A methionine on one of the target's helices is the landmark of this site, with a cluster of binder side chains gathered around it. The target is a bacterial Pleckstrin homology domain-containing protein from Actinomycetota, possibly just one domain of it, and the binder is a 67-residue minibinder. Nothing here comes from an assay: the structures and all effects on binding are a model's predictions.

Target sequence: MDLFARTFLPAATDAGLDMPAISRHLPVFRRCLGADTVLLVSRCTRPDRPLSGEHVLVLSRHRLVVTHESRLVHKLRLHLDAPIHELADVRWTPDALLTSVELAATAIDGIRERFTLKVRHPELVWHLDELFGQIFTRSLANAA

Starting design: NPPPKSRRHEFDWDFDFDEFDRLVRKYLAGELDEAEFQAFAARQVAKTNLTLEDIEILFEFRVLQLQ

Backbone model:
């Protein structure tokens, strides 16, 4: 079992994906992430498109990848696939009261992406805050 | 800087999870024939974006979940 699979499968399970969902998302994330270590899998929504439904976000040291499954037609789309170093103006806003983190970044095509990641407990908000600080602050410094 | 992969890559899923899970349970019972698994895997590879390796990895992971 390769490094991608060894890290993606447990993280996706912890994010609440069942095996049918995992089987649908796996080939898309594998194609995008290759052999990268998965640091985070999260279910998320897009506050600018509240009717678009749920997305799956995967973060590695090198890439941010987001998929979307259409509930109406059972099709999965690659919404975002971006190297971390190509993301601009990355910001995240922890909200311990709502137990969520809003992540925002500008992709190389100029589109501002916003995602709301919900977690079970307020302390997990701190884990995401720390992770995003490690990934995006270091990446921003290197990109400068 | 190459353009990103298509933001609209669509994937129509057909994976037969009910049969997959039945085969996993047969395996745990010591009753799964290798030819039966390979025939199932070939059918899934033909109709999904999963590779044989992906199906084997998913099978192994599901076995661990159910033990």
């Amino acid at each position: 079992m390769d490094l991608f699979a060894r890290t993606f499968l447990p993280a996706a399970t912890d994010a609440g994906l069942d095996m049918p969902a995992i089987s649908r998302h796996l080939p898309v994330f594998r194609r995008c992430l290759g052999a990268d270590t998965v640091l985070l899998v999260s279910r998320c929504t897009r506050p600018d498109r509240p009717l678009s439904g749920e997305h799956v976000l995967v973060l590695s040291r090198h890439r941010l990848v987001v998929t979307h499954e259409s509930r109406l037609v059972h099709k999965l789309r690659l919404h975002l696939d971006a190297p971390i170093h190509e993301l601009a103006d990355v910001r995240w806003t922890p909200d311990a009261l709502l137990t969520s983190v809003e992540l925002a970044a500008t992709a190389i095509d100029g589109i501002r992406e916003r995602f709301t990641l919900k977690v079970r407990h307020p302390e997990l908000v701190w884990h995401l805050d720390e992770l995003f600080g490690q990934i995006f602050t270091r990446s921003l410094a290197n990109a400068a | 800087n190459p353009p990103p992969k298509s933001r609209r890559h669509e994937f129509d899923w057909d994976f037969d999870f009910d049969e997959f899970d039945r085969l996993v349970r047969k395996y745990l019972a010591g009753e799964l024939d290798e030819a039966e698994f390979q025939a199932f895997a070939a059918r899934q590879v033909a109709k999904t974006n999963l590779t044989l390796e992906d199906i084997e990895i998913l099978f192994e992971f599901r076995v661990l979940q159910l033990q």

That methionine is Met19. At the start, the binder surrounds it with Phe17 from its first helix and Leu58, Phe61, Arg62 and Gln65 from its third, where Asp54 also forms a salt bridge with target Arg30. Elsewhere, the binder's strand pairs with a target strand through a backbone hydrogen bond from Phe11 to target Leu76, and binder Arg7 reaches from a loop to the target's Asp109 and Glu113.

Round 1 is F15N, in the loop after the binder's strand. My read of the prediction: probably no real difference in affinity. Phe15 rests against target Ser23, whereas asparagine finds no lasting partner. The pose shifts, with binder Phe17 leaving target Met19 and Pro20 while binder Trp13 moves onto Met19, which may compensate. The starting design stays.

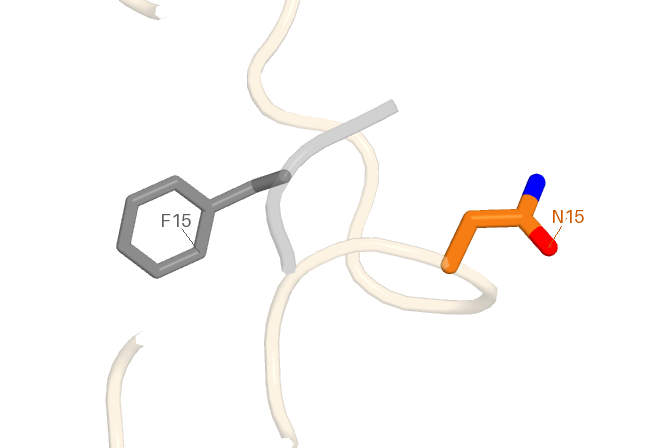
F15N with the old binder laid onto the new pose, old side chain gray and new orange; target residues, blue in close-ups, are too distant to draw here. Dashes in these pictures mark polar contacts in a single prediction; the text counts only contacts that most of the models share.

Round 2 tries D12E in the strand, and against the starting design it ties on predicted affinity. Asp12 lies against target Lys75. Glutamate keeps the charge but loses the contact, which suggests that the contact is worth little. The mutation is dropped.

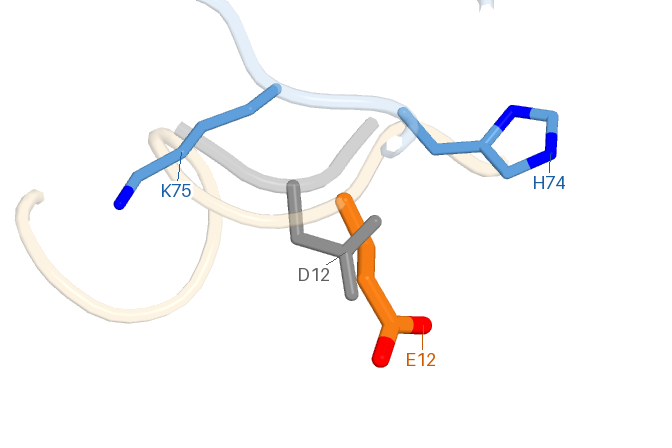
D12E beside target His74 and Lys75.

In round 3, F15T leaves the binder's modelled hold looser, so Phe15 stays. Again the contact with target Ser23 goes and the pose shifts, and this time binder Asn49 comes off target Pro27. Since asparagine also gives up Ser23 and still ties, that loss alone cannot explain the result. The way the binder resettles may matter more.

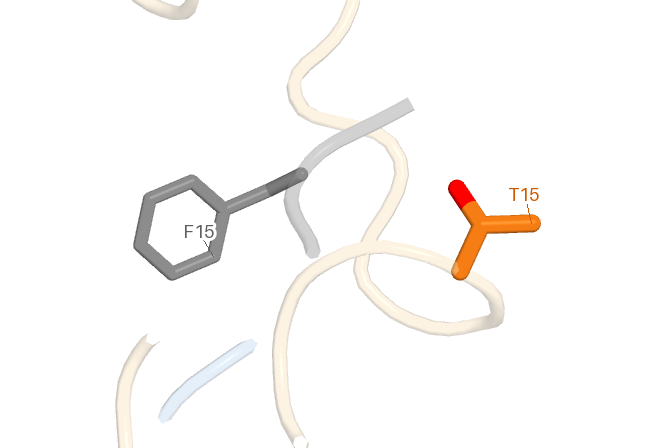
F15T with the old binder laid onto the new pose and no target residue near enough to draw.

Round 4 puts E10W in the strand, and I read the prediction as no real change. Glu10 touches target Arg77, while tryptophan spreads across Lys75, Leu76 and Arg77. Covering more of the target's strand brings no evident benefit, and Glu10 stays.

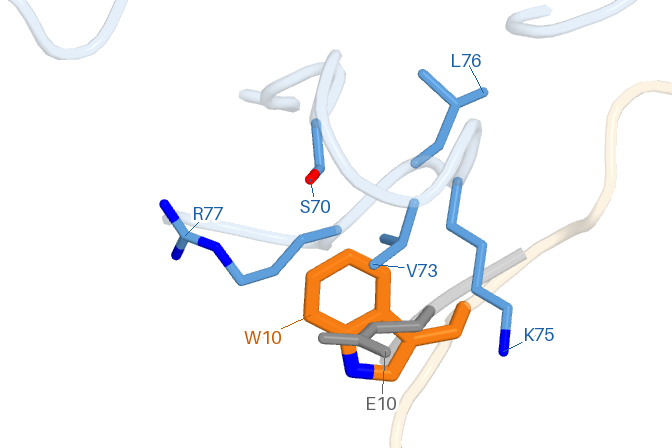
E10W with target Ser70, Val73, Lys75, Leu76 and Arg77.

Round 5 is D12N, which beats the starting design on predicted affinity and becomes the best design so far. Asparagine gives up the aspartate's contact with target Lys75, and binder Glu60 picks up target Met1. Glutamate at position 12 also loses Lys75 but only ties, so removing the negative charge may be what helps, though the contacts don't show why.

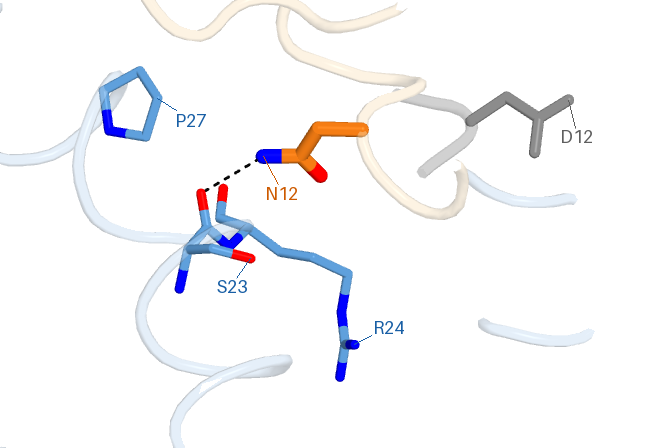
D12N with the old binder laid onto the new pose, near target Ser23, Arg24 and Pro27.

In round 6, D54Y on the third helix leaves the predicted hold far looser and is discarded. Asp54 sits against target Leu26 and pairs with Arg30. Tyrosine touches both, plus Pro27, but cannot form the salt bridge. I infer that extra packing is a poor trade for the charge pair, and the ring may also be too bulky.

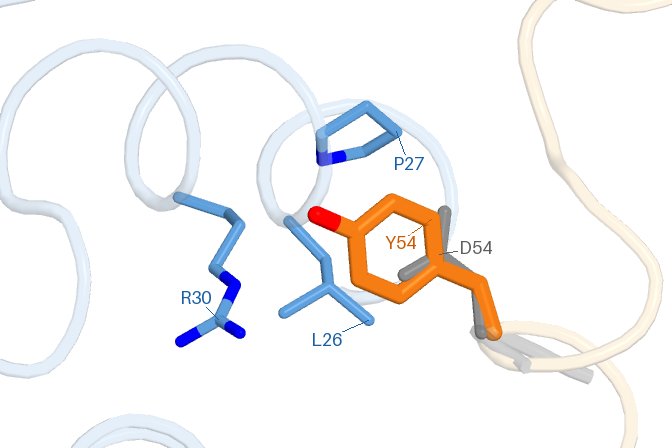
D54Y with target Leu26, Pro27 and Arg30.

Round 7 combines N1M, E10D, W13L and F61Y. My read of the model: probably a loss in affinity, so none is kept. Binder position 1 has no steady contact either way, and position 10 only grazes the target's strand. Leu13 keeps target Arg24 but lacks the tryptophan's reach to Glu69, His74 and Lys75. Tyr61 loses target Pro10 while adding hydrogen bonds to the target's Thr13 and Leu9 backbone. No single mutation can be blamed.

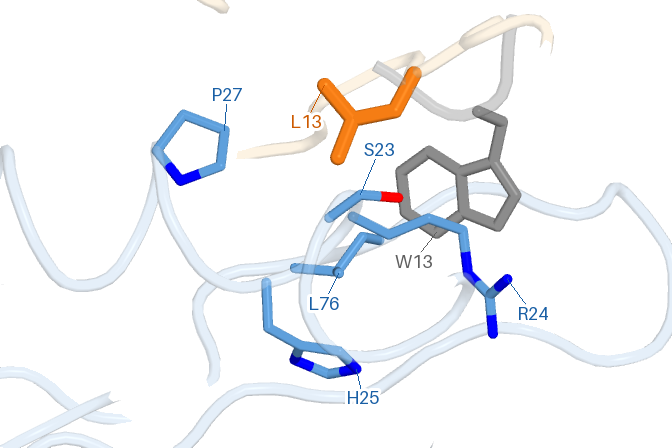
W13L with the old binder laid onto the new pose, among target Ser23, Arg24, His25, Pro27 and Leu76.

Round 8 tests H9Q in the strand, and against the best design so far it ties on computed affinity. His9 leans on target Val28, while glutamine only brushes Val28, Arg31 and Leu76. That bit of packing seems dispensable, but with nothing gained, His9 stays.

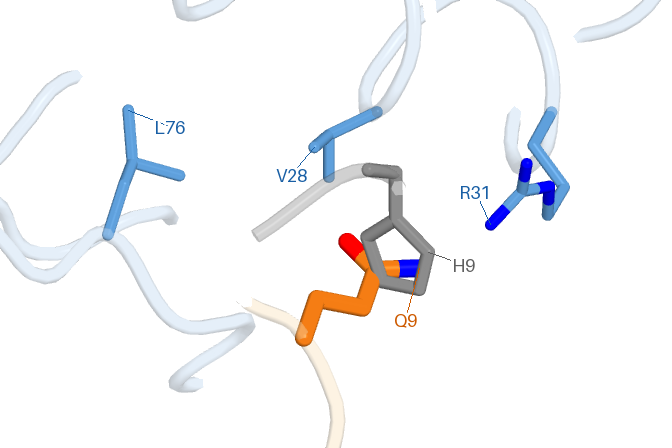
H9Q with the old binder laid onto the new pose, near target Val28, Arg31 and Leu76.

In round 9, W13T, just past the strand, tightens the predicted hold and is carried forward. Tryptophan lies across target Arg24, Glu69, His74 and Lys75. Threonine touches Arg24 and Leu76 and hydrogen-bonds to the His74 backbone, including a main-chain to main-chain bond. Further along, binder His9 gains a backbone bond with target Leu78. The smaller residue plausibly lets the strands pair more fully, outweighing some packing lost by the binder's helices.

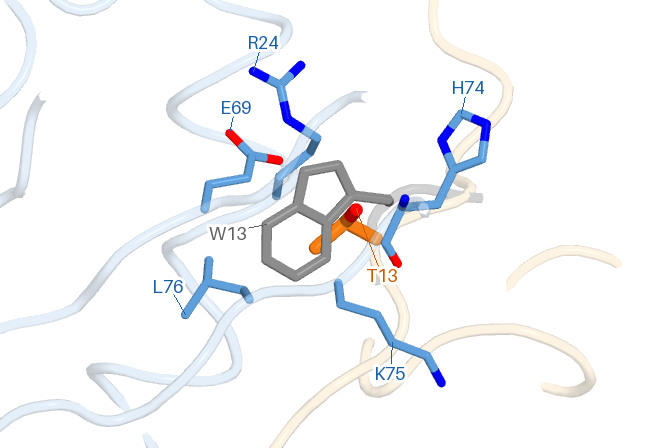
W13T with the old binder laid onto the new pose, among target Arg24, Glu69, His74, Lys75 and Leu76.

Round 10 is H9W, and the prediction reads to me as probably no real difference. Tryptophan trades the histidine's backbone bond to target Leu78 for packing against Lys75 and Arg77. Binder Glu10 gains a backbone bond to target Leu76, while binder Phe11 leaves target Val28 and Arg31. The changes appear to cancel, and His9 remains.

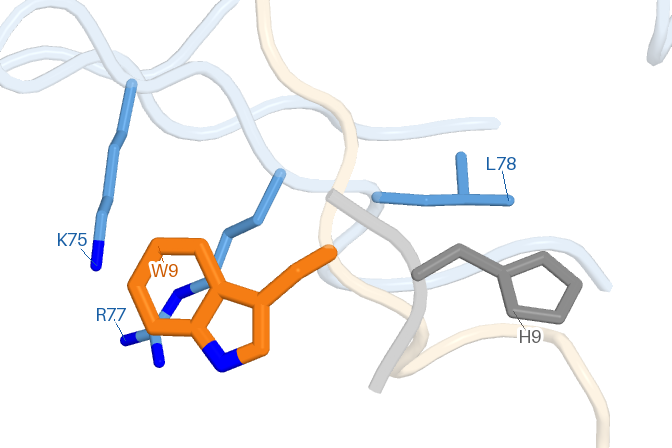
H9W with target Lys75, Arg77 and Leu78.

Round 11 tries F61D on the third helix, which loses heavily to the best design so far on predicted affinity. Phe61 nestles against target Leu9 and Met19. With aspartate the model cannot place the binder reliably, so there are no new contacts to read. A likely cause is the cost of pressing a water-loving carboxylate into a hydrophobic patch. Phe61 stays.

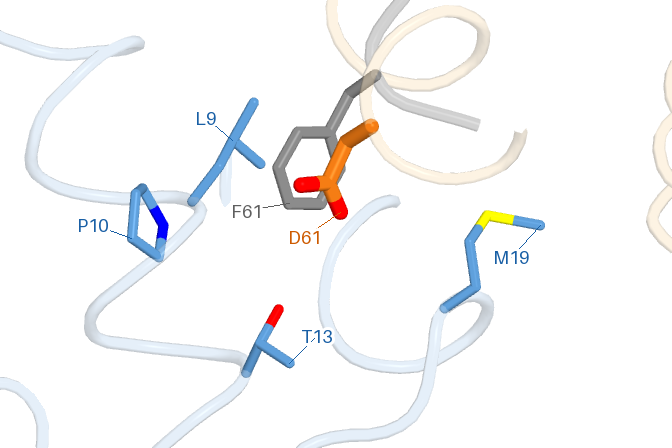
F61D with target Leu9, Pro10, Thr13 and Met19.

In round 12, L50I, in the loop before the third helix, makes the modelled grip tighter and is kept. Both isomers sit on target Pro27, but the neighbours adjust: binder Glu53 gains a salt bridge to target Arg30, and binder Asp54 now reaches Pro27 as binder Asn49 leaves it. Isoleucine branches closer to the backbone, which may seat the start of the helix more favorably.

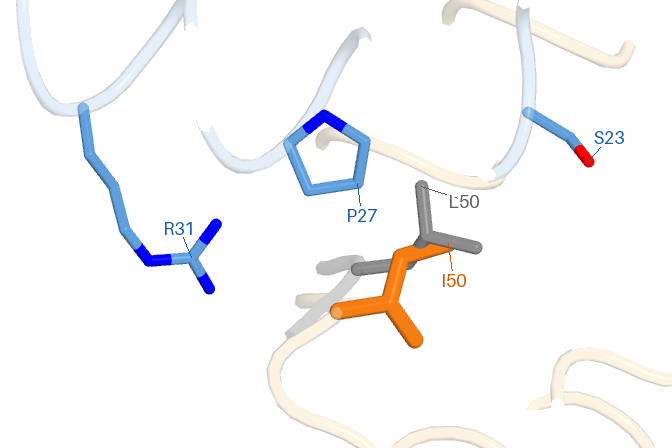
L50I with target Ser23, Pro27 and Arg31.

Round 13 bundles R7D, E10Q, T13H and D54W. My read: probably a large loss in predicted affinity, with no trustworthy pose, and all are dropped. R7D puts an acid where arginine pairs with target Asp109 and Glu113, and D54W removes a salt bridge to target Arg30. Both are chemically suspect, but the other mutations could disturb contacts with target Arg77 and His74, so the blame can't be divided.

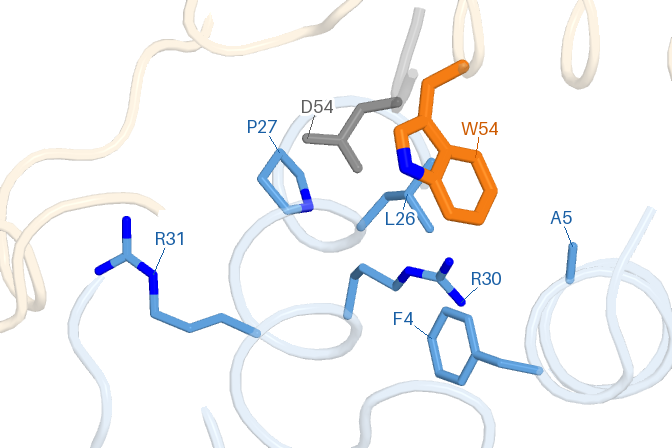
D54W with target Phe4, Ala5, Leu26, Pro27, Arg30 and Arg31.

Round 14 is R8G in the strand, which draws level with the best design so far on predicted affinity. Arg8 has no stable partner on the target, whereas glycine makes a backbone hydrogen bond with target Leu78. The added bond apparently counts for little alone, and the variant is not adopted.

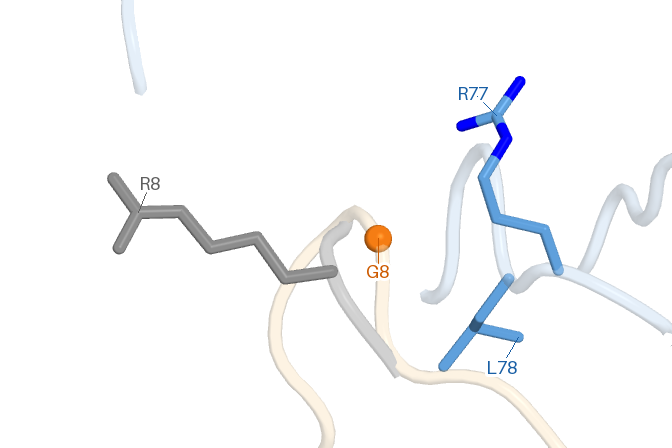
R8G beside target Arg77 and Leu78.

In round 15, T13W restores the tryptophan and loosens the computed hold. It keeps target Arg24 but loses the threonine's hydrogen bonds to His74 and its contact with Leu76, and binder Asp14 also comes away from His74. This agrees with round 9 and supports the backbone pairing explanation. The binder keeps Thr13.

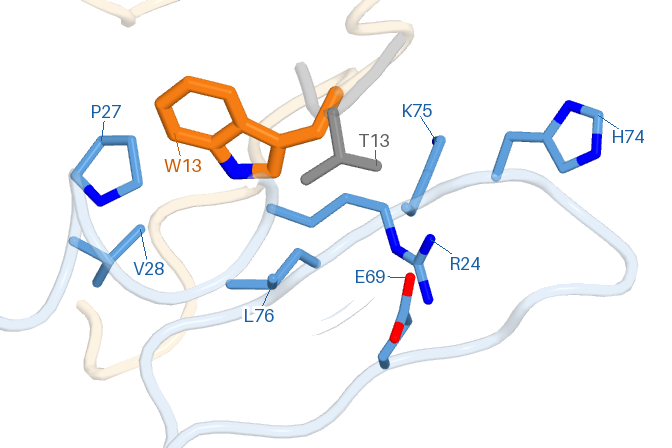
T13W with target Arg24, Pro27, Val28, Glu69, His74, Lys75 and Leu76.

Round 16 combines R8G, T48A, N49D and R62H. I read the prediction as a probable gain in affinity, and all four are carried forward. Gly8 again bonds to the backbone of target Leu78. In the binder's loop, position 48 has no steady contact before or after, and Asp49 skims target Pro27 and Arg31, where asparagine skims only Arg31. His62 touches target Met19 as arginine does, while binder Leu58 gains that methionine and Gln65 loses it. R8G alone ties, so the gain presumably needs at least one of the others.

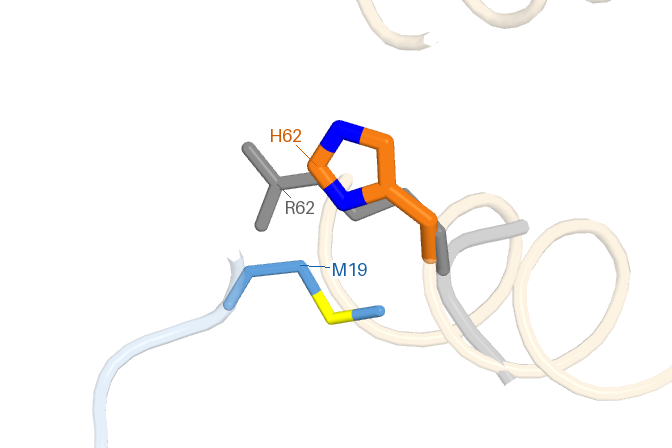
R62H beside target Met19.

Round 17 tries N12L, which ties with the best design so far on modelled affinity. Asn12 only grazes target His74 and Lys75. Leucine settles against Lys75, which also gains a salt bridge from binder Glu10. Exposed charge pairs often add little because water competes for them, and that may apply here. Asn12 stays.

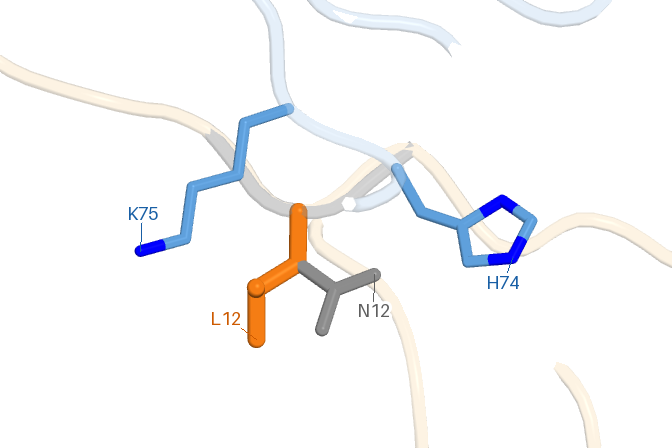
N12L beside target His74 and Lys75.

In round 18, N12T, E53Y, D54Q and E60M together leave the predicted hold looser, and none is kept. Thr12 gains a hydrogen bond to target Lys75 and Tyr53 one to the backbone of target Asp2, while Met60 loses the glutamate's contact with target Met1. Neither Tyr53 nor Gln54 can form a salt bridge with target Arg30. Losing those charge pairs is my leading explanation, in line with round 6, though this variant doesn't isolate it.

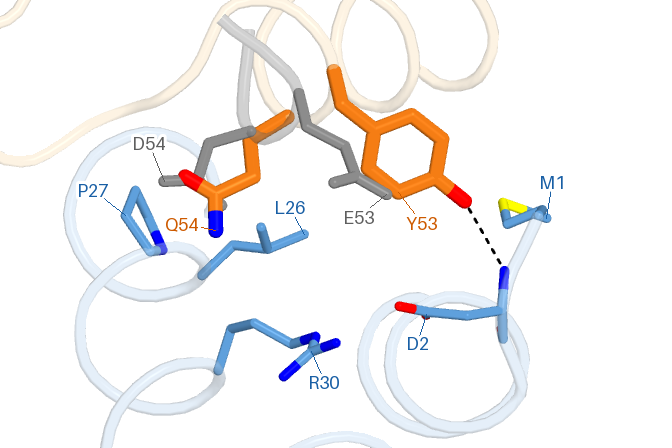
D54Q and E53Y with target Met1, Asp2, Leu26, Pro27 and Arg30.

Round 19 is H9I, and my read of the model is probably no real difference in affinity. Isoleucine keeps the histidine's backbone bond to target Leu78, a bond that uses no side-chain atoms. Binder Leu58 slips off target Met19 without evident cost. His9 stays.

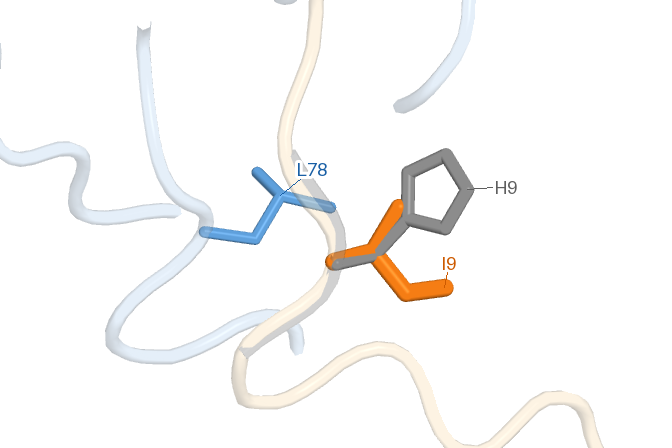
H9I beside target Leu78.

The best design overall is the one from round 16, carrying R8G, D12N, W13T, T48A, N49D, L50I and R62H. It is predicted to bind far better than the start, and its interface is modelled with confidence.

Final design: NPPPKSRGHEFNTDFDFDEFDRLVRKYLAGELDEAEFQAFAARQVAKADITLEDIEILFEFHVLQLQ

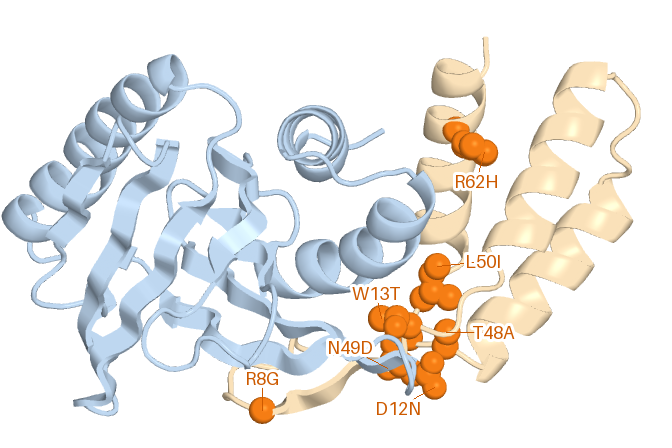
The whole final complex, target pale blue and binder pale orange, with side chains that differ from the start as orange spheres.

On the target's helices, the predictions favor hydrophobic packing with acids alongside. Keep a large nonpolar residue like Phe61 against target Leu9 and Met19, with binder Phe17, Leu58 and His62 completing the cluster around the methionine and Phe15 on target Ser23. Isoleucine is preferred to leucine at binder position 50, over target Pro27. Binder Asp54, backed by Glu53, supplies the negative charge for target Arg30.

Along the target's strand, from His74 to Leu78, the predictions favor backbone pairing, made in the final design by binder Gly8, His9, Phe11 and Thr13. The clearest preference is for threonine over tryptophan at position 13, which holds in both directions. Binder position 12 does better neutral, as asparagine or leucine, than acidic, while positions 9 and 10 tolerate every single mutation tried. I would also keep binder Arg7 facing target Asp109 and Glu113, although it is never tested alone.

What the predictions disfavor most is an acid at binder position 61 or a bulky aromatic in place of Asp54, with a smaller penalty for threonine at 15. Nor do they reward size for its own sake: tryptophan at binder position 9 or 10 brings no predicted gain in affinity.